The target was a PPC domain-containing protein from the unclassified Parcubacteria group, and the sequence studied may represent only one domain of it. The binder was a nanobody of 124 residues. Every structure and every verdict on binding given here came from computation, and none was measured at the bench, so whether any of these designs truly binds remains unknown. Residues are numbered sequentially along each chain, not by an antibody numbering scheme.

Target sequence: MIVFKKGEDFIPALKRYFQKHKIKSASFFGLGGFLKAELAFYDLKTRKYNEKKFDGPFEVPSLVGNLAQAEGKDFMHIHAVLGKKNFQAFGGHLLSATVGGTLELTILPEAGLSRKLDKGTGLRLLNI

Starting nanobody: QVQLVESGGGLVQAGDSLRLACAASGITSSPYAMGWFRQAPGKEREYIARIKWREGTAYYADSVKGRYTISRDNAKNTAYLQMNSLKPEDTANYYCAAKLQPYSGTSAELYDYWGQGTQVTVSS

In silico complex, binder last:
Amino acid sequence: MIVFKKGEDFIPALKRYFQKHKIKSASFFGLGGFLKAELAFYDLKTRKYNEKKFDGPFEVPSLVGNLAQAEGKDFMHIHAVLGKKNFQAFGGHLLSATVGGTLELTILPEAGLSRKLDKGTGLRLLNI
Amino acid sequence: QVQLVESGGGLVQAGDSLRLACAASGITSSPYAMGWFRQAPGKEREYIARIKWREGTAYYADSVKGRYTISRDNAKNTAYLQMNSLKPEDTANYYCAAKLQPYSGTSAELYDYWGQGTQVTVSS
Repeated sequence: MIVFKKGEDFIPALKRYFQKHKIKSASFFGLGGFLKAELAFYDLKTRKYNEKKFDGPFEVPSLVGNLAQAEGKDFMHIHAVLGKKNFQAFGGHLLSATVGGTLELTILPEAGLSRKLDKGTGLRLLNI
Repeated sequence: QVQLVESGGGLVQAGDSLRLACAASGITSSPYAMGWFRQAPGKEREYIARIKWREGTAYYADSVKGRYTISRDNAKNTAYLQMNSLKPEDTANYYCAAKLQPYSGTSAELYDYWGQGTQVTVSS
């Protein structure tokens, strides 16, 4: 279990954690809050990310992801759900986020996860 | 193997312009974005600009907005940084970087490949 504090830039902080602890493959999930986030939707027809910034604050009732190796580099794939103060929820592929009150992440070790570019989708998919 | 090689640095006078180039080789697939960072002696590496490789959308740090322009030539796998109205404070080693993933933000940890750097020195 790891905890991120208010104001932290979540994605680079998580990358630093994996690098510091020499973790190359993992599954992870968590919850907490974001002050702001940027999400993407990948359009399979155009093979482009439709990206949007969202000013918070938000509840984060669900964040899920994994760490794999792609072309010898760390590759984190993260999706999040954001809850508004009216309790409507939305989500997508997480591009960036600033931690709100807290973010609590459970990390499960994995063995040898890798990703390879898939020409059919244009995405780097898990090679299992 | 992927290599990024910067060129175009040098010694110039305040008010001058320089154009940096970053040639990429050994790439088997296009990156999501390429960017420029700089590092002055005794300071942390500073984000300058990035360009989304496919769309050509450019983003800039506030410290250089209006003076620097990032561009790319997809056919040559090359990114460019046009630097105008240079000041002594712009003196630094300038690094090209590339990232595979669609992370946003300005942190150097988001970038997967780095060049060796090219020195820009601006004399008063």

The modelled site combined one face of a helix (I11, P12, K15, R16, Q19) with neighboring strands and short loops. Its character was mixed: I11, P12, M76 and L95 offered nonpolar surface, K15, R16, R47, K48, K73 and R124 carried positive charge, and E38, E51 and E71 supplied negative charge. In the starting model, the long CDR3 of the nanobody covered most of this surface. Y103 lay against I11 and M76, S104 bonded to E38 and S96 and paired with L95 through the backbone, and S107 and L110 both met P12. CDR1 and CDR2 reached the edge, where Y32 and K52 engaged E51. This starting design served as the first running best.

The first candidate carried E55P, in CDR2. The original E55 made only slight contact with the target's K48 and Y49. The E55P variant showed essentially unchanged predicted binding to the target, and the starting design was retained. P55 rested against K48. The glutamate had probably contributed little, so losing its charge cost little.

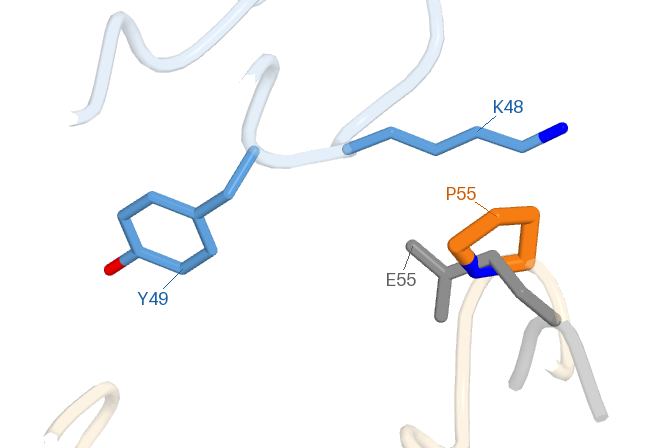
Close-up of E55P, with the old side chain in gray, the new one in orange and target residues K48 and Y49 in blue. Dashes in these pictures mark polar contacts in a single prediction; a bond that most other predictions lack is treated as absent in the text.

S29T was tried next, in CDR1, where S29 touched the target's L117 and hydrogen-bonded to R124. Predicted binding held about steady versus the running best, and S29 was kept. T29 preserved both contacts. The added methyl group was a small change and apparently found no new partner.

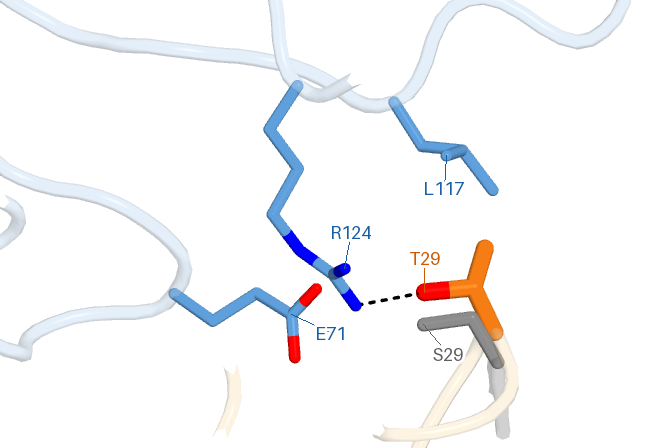
Close-up of S29T, with target residues E71, L117 and R124.

In the K52R candidate, the mutation fell in CDR2, at a lysine that formed a salt bridge with the target's E51. K52R appeared largely inconsequential for predicted binding, so K52 stayed. R52 kept the salt bridge and added a side-chain hydrogen bond to the backbone of Y49, while the binder's R54 gained bonds to Y42 and to the backbone of R47. The likely reason for the small effect is that either residue supplies the positive charge that E51 calls for.

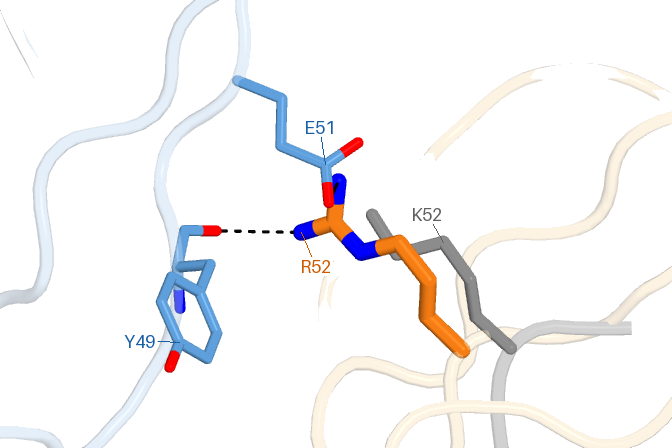
Close-up of K52R, with target residues Y49 and E51.

E109Q altered CDR3 where it faced the target's helix. E109 had lain against R16 and formed a salt bridge with it. Taken on its own, E109Q appeared to favor binding in the prediction, and it was carried forward as the new running best. Q109 gave up the salt bridge but touched P12, K15 and R16 and hydrogen-bonded to Q19. Elsewhere, Y103 gained contact with L95 and L110 with I11, while P102 lost H93. A neutral, polar side chain probably suited this mixed stretch of helix better than one committed to a single charge pair.

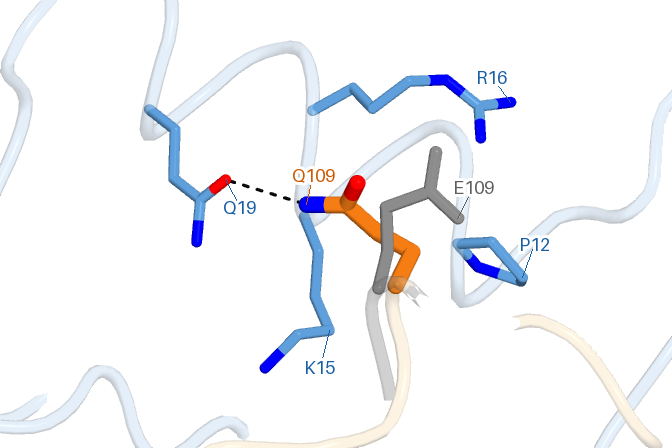
Close-up of E109Q, with target residues P12, K15, R16 and Q19.

The same position was then changed again, by Q109G, which removed the side chain that touched P12, K15 and R16 and bonded to Q19. The Q109G variant showed reduced predicted binding to the target, and Q109 was retained. G109 kept only a marginal contact with K15, and Y103 lost L95, although S29 regained L117. The simplest inference is that glycine has no side chain with which to replace the contacts along the helix.

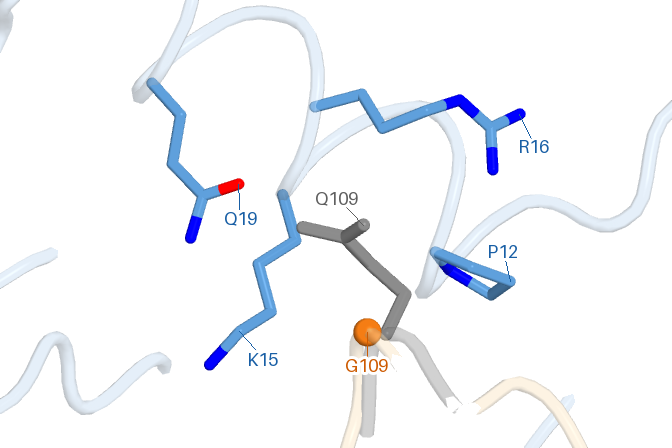
Close-up of Q109G, with target residues P12, K15, R16 and Q19.

Y103W exchanged one aromatic residue for another at the center of CDR3. Y103 lay against the target's I11, M76 and L95, and its side chain hydrogen-bonded to the backbone of M76. Predicted binding improved over the running best, and W103 was carried forward alongside Q109. W103 kept all three nonpolar contacts but lost the bond to M76, and the binder's Y113 lost one to the backbone of E71. The larger aromatic surface of tryptophan presumably more than repaid these losses in a largely nonpolar setting.

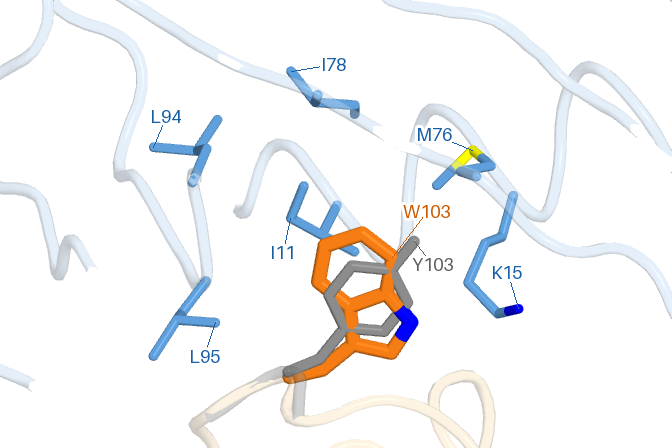
Close-up of Y103W, with target residues I11, K15, M76, I78, L94 and L95.

The D112N candidate removed a negative charge near the end of CDR3. D112 touched the target's K73 and hydrogen-bonded to it through its own backbone. D112N appeared detrimental to predicted binding, and D112 was kept. N112 preserved both contacts, and S30, L100 and W103 even gained new ones, so the contacts alone did not explain the loss. Asparagine is close to aspartate in size but neutral, which suggests that the negative charge beside K73 mattered.

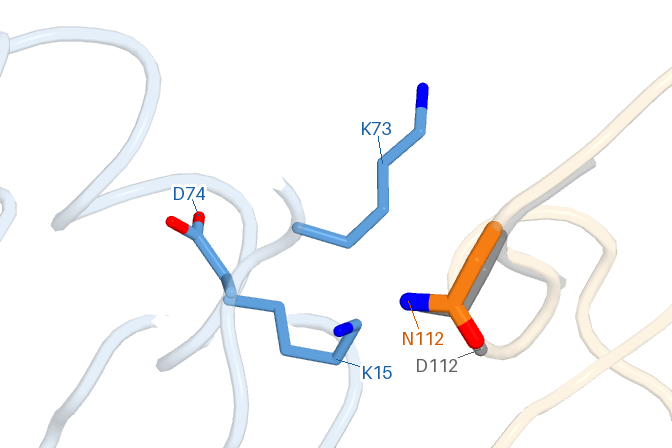
Close-up of D112N, with target residues K15, K73 and D74.

S107G concerned a small CDR3 residue that sat against the target's P12. Taken on its own, S107G appeared to disfavor binding by a large margin in the prediction, and S107 remained. G107 made no lasting contact with the target. R54 lost its bonds to the backbones of T46 and R47, and Q109 lost K15, whereas S29, Y32 and E55 each gained a contact. Glycine makes a loop more flexible, which may have loosened this part of CDR3.

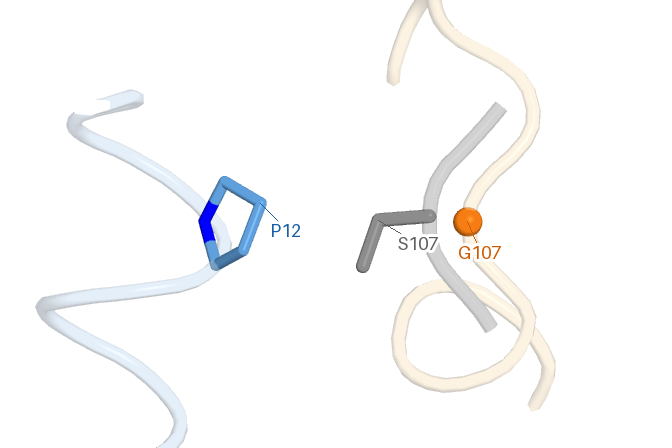
Close-up of S107G, with target residue P12.

With L110W, a larger aromatic side chain replaced the leucine that lay against I11 and P12 on the target's helix. The L110W variant showed greatly reduced predicted binding to the target, and L110 was retained. W110 still touched I11 and P12 and added K15, but S107 lost P12, S104 lost its bond to S96, and R54 lost one to the backbone of T46 and came close to the like charge of R47. Tryptophan was probably too bulky for the space and displaced its neighbors.

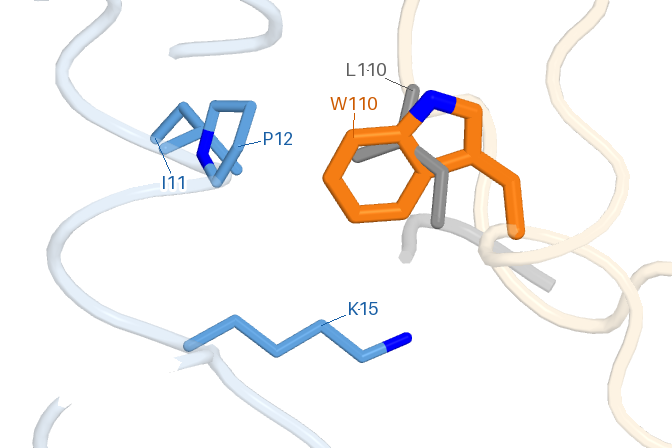
Close-up of L110W, with target residues I11, P12 and K15.

L110Q tested a polar side chain at the same position, in place of the leucine's contacts with I11 and P12. Predicted binding deteriorated sharply versus the running best, and L110 again stayed. Q110 lost both contacts and only grazed K15. R54 also lost its bonds to the backbones of T46 and R47, and Q109 exchanged its side-chain contact with K15 for a backbone hydrogen bond to it. A polar amide was likely a poor match for the nonpolar surface of I11 and P12.

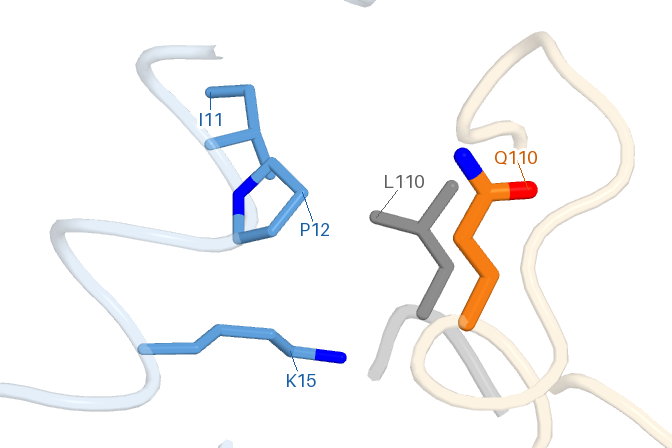
Close-up of L110Q, with target residues I11, P12 and K15.

The R54N candidate returned to CDR2. In the running best, the side chain of R54 hydrogen-bonded to the backbones of T46 and R47 and lay against K48. R54N appeared mostly inconsequential for predicted binding, and R54 was kept. N54, which is shorter and uncharged, made no lasting contact with the target. The arginine's bonds may have been offset by its closeness to two positively charged target residues, R47 and K48.

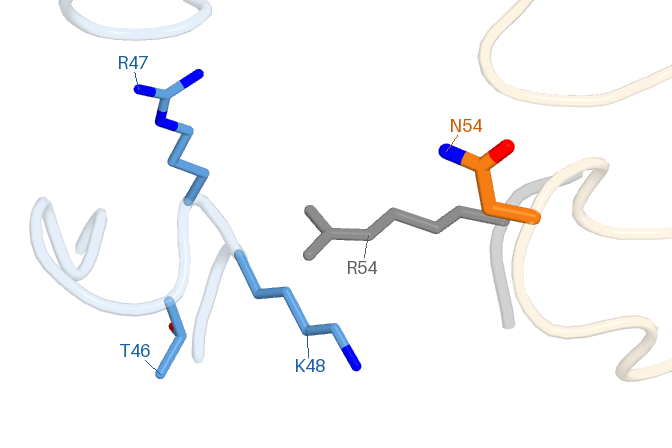
Close-up of R54N, with target residues T46, R47 and K48.

S104T added a methyl group in the middle of CDR3. S104 hydrogen-bonded to the target's E38 and S96 and paired with L95, backbone to backbone. Taken on its own, S104T appeared to favor binding in the prediction, and T104 joined W103 and Q109 in the running best. T104 kept every one of these bonds and added side-chain contact with E38 and L95, while E55 gained contact with K48. The methyl group probably filled a little more space without disturbing the hydrogen bonds.

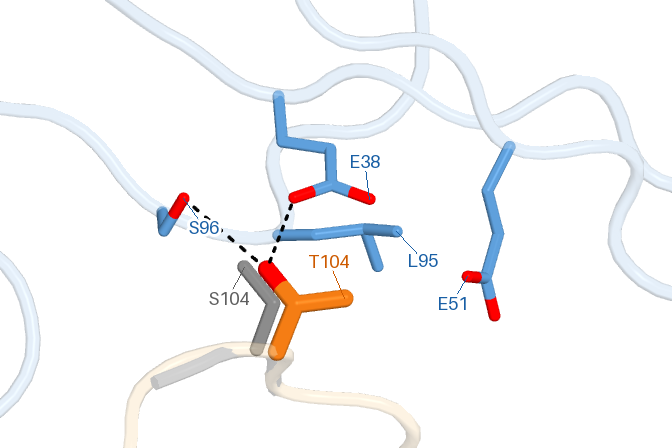
Close-up of S104T, with target residues E38, E51, L95 and S96.

S29F revisited CDR1, where S29 now hydrogen-bonded to the target's E71 and R124. The S29F variant showed roughly unchanged predicted binding to the target, and S29 was retained. F29 lost both bonds and settled against nothing in particular. This suggests that the serine's polar contacts at the edge of the site were worth little in the prediction.

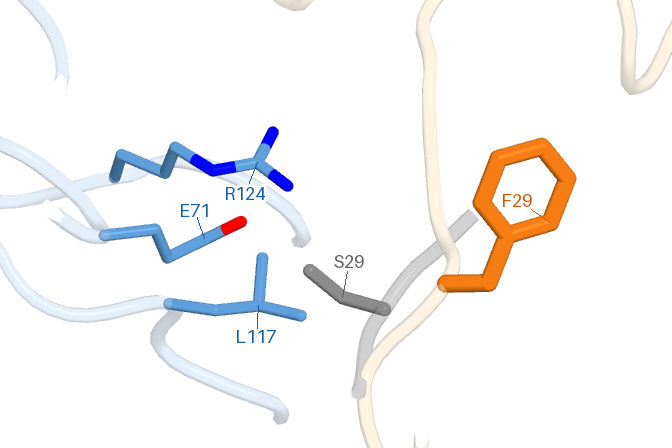
Close-up of S29F, with target residues E71, L117 and R124.

S29N placed a polar amide at the same position, again in exchange for a serine bonded to E71 and R124. Predicted binding held about level with the running best, and S29 stayed. N29 kept the bond to E71, lost the one to R124 and touched L117, while L100 lost its contact with R124. These small gains and losses probably cancelled.

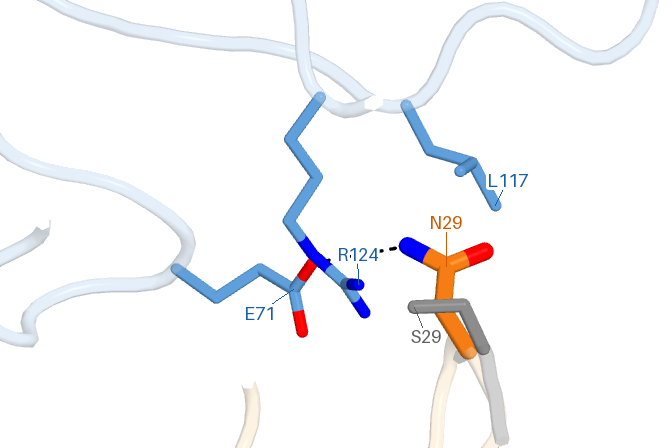
Close-up of S29N, with target residues E71, L117 and R124.

L110K put a positively charged side chain where L110 met I11 and P12. L110K appeared strongly detrimental to predicted binding, and the leucine was kept. K110 still touched I11 and P12. S29 and Y113 each gained a contact, and L100 lost K73, so the contacts did not account for so large a drop. A likely reason is that a charged group is poorly suited to a nonpolar surface.

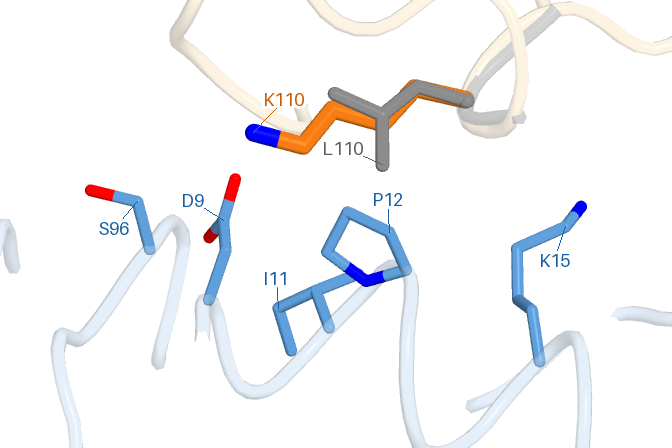
Close-up of L110K, with target residues D9, I11, P12, K15 and S96.

S107I replaced the small serine beside P12 with a bulky, nonpolar residue. Taken on its own, S107I appeared to disfavor binding by a wide margin in the prediction, and S107 was retained. I107 still touched P12, but Q109 lost K15 and its bond to Q19, bonding instead to the backbone of P12, and L100 lost R124. R54 and Q101 gained contacts with R47 and M76. The extra bulk probably pushed neighboring CDR3 residues out of place.

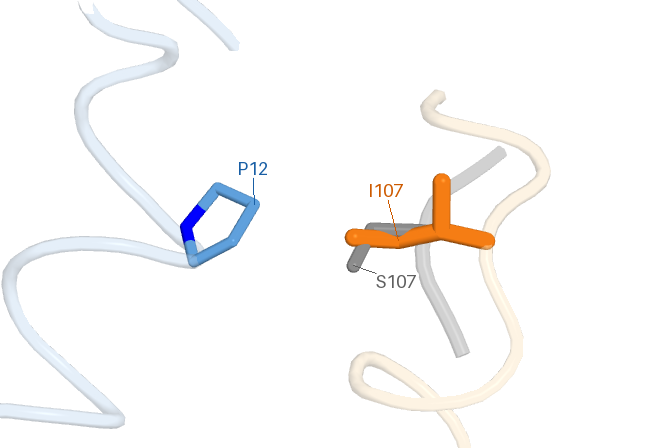
Close-up of S107I, with target residue P12.

The overall best design was therefore the starting nanobody with E109Q/Y103W/S104T, and its predicted binding was far better than that of the start.

Final nanobody: QVQLVESGGGLVQAGDSLRLACAASGITSSPYAMGWFRQAPGKEREYIARIKWREGTAYYADSVKGRYTISRDNAKNTAYLQMNSLKPEDTANYYCAAKLQPWTGTSAQLYDYWGQGTQVTVSS

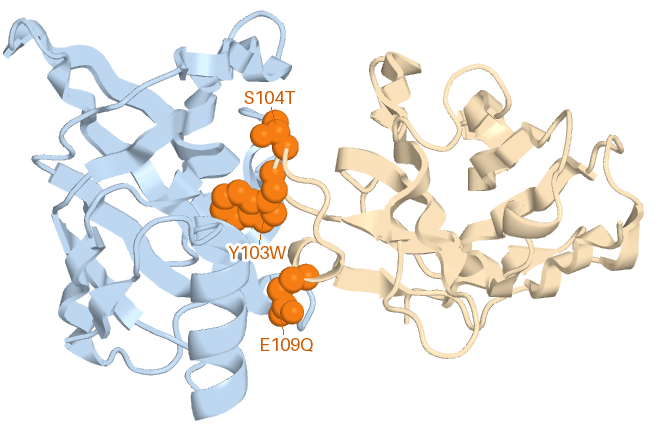
The whole final complex, with the target in pale blue, the binder in pale orange and the side chains that differ from the start shown as orange spheres.

Taken together, the predictions favored a binder that meets this target mainly through CDR3. Position 103 called for a broad aromatic side chain against I11, M76 and L95, with tryptophan preferred to tyrosine. Position 104 needed a small hydroxyl-bearing residue that could bond to E38 and S96, and threonine's extra methyl group was an advantage. At position 109, a neutral, polar glutamine able to span P12, K15, R16 and Q19 was preferred to glutamate, and glycine fell short of glutamine.

Two positions beside the helix tolerated little. Position 110 favored leucine against I11 and P12, and large, polar and charged replacements all fared far worse. Position 107 favored serine, since both glycine and isoleucine were strongly disfavored; contact with P12 was evidently not enough, because isoleucine kept it. At position 112, the predictions favored a negative charge near K73, although this rests on a single comparison.

The edge of the site was more forgiving. Changes at positions 29, 54 and 55 made little predicted difference, even where hydrogen bonds were lost, and position 52 accepted either lysine or arginine opposite E51, though no uncharged residue was tried there. The predictions therefore favored protecting the fit of CDR3 against the helix and the central strands, and avoiding bulk at positions 107 and 110, polar or charged groups at 110, and glycine at 107 and 109. Y32, L100, Q101, P102 and Y113 also touched the target but were never varied, so their importance remains open.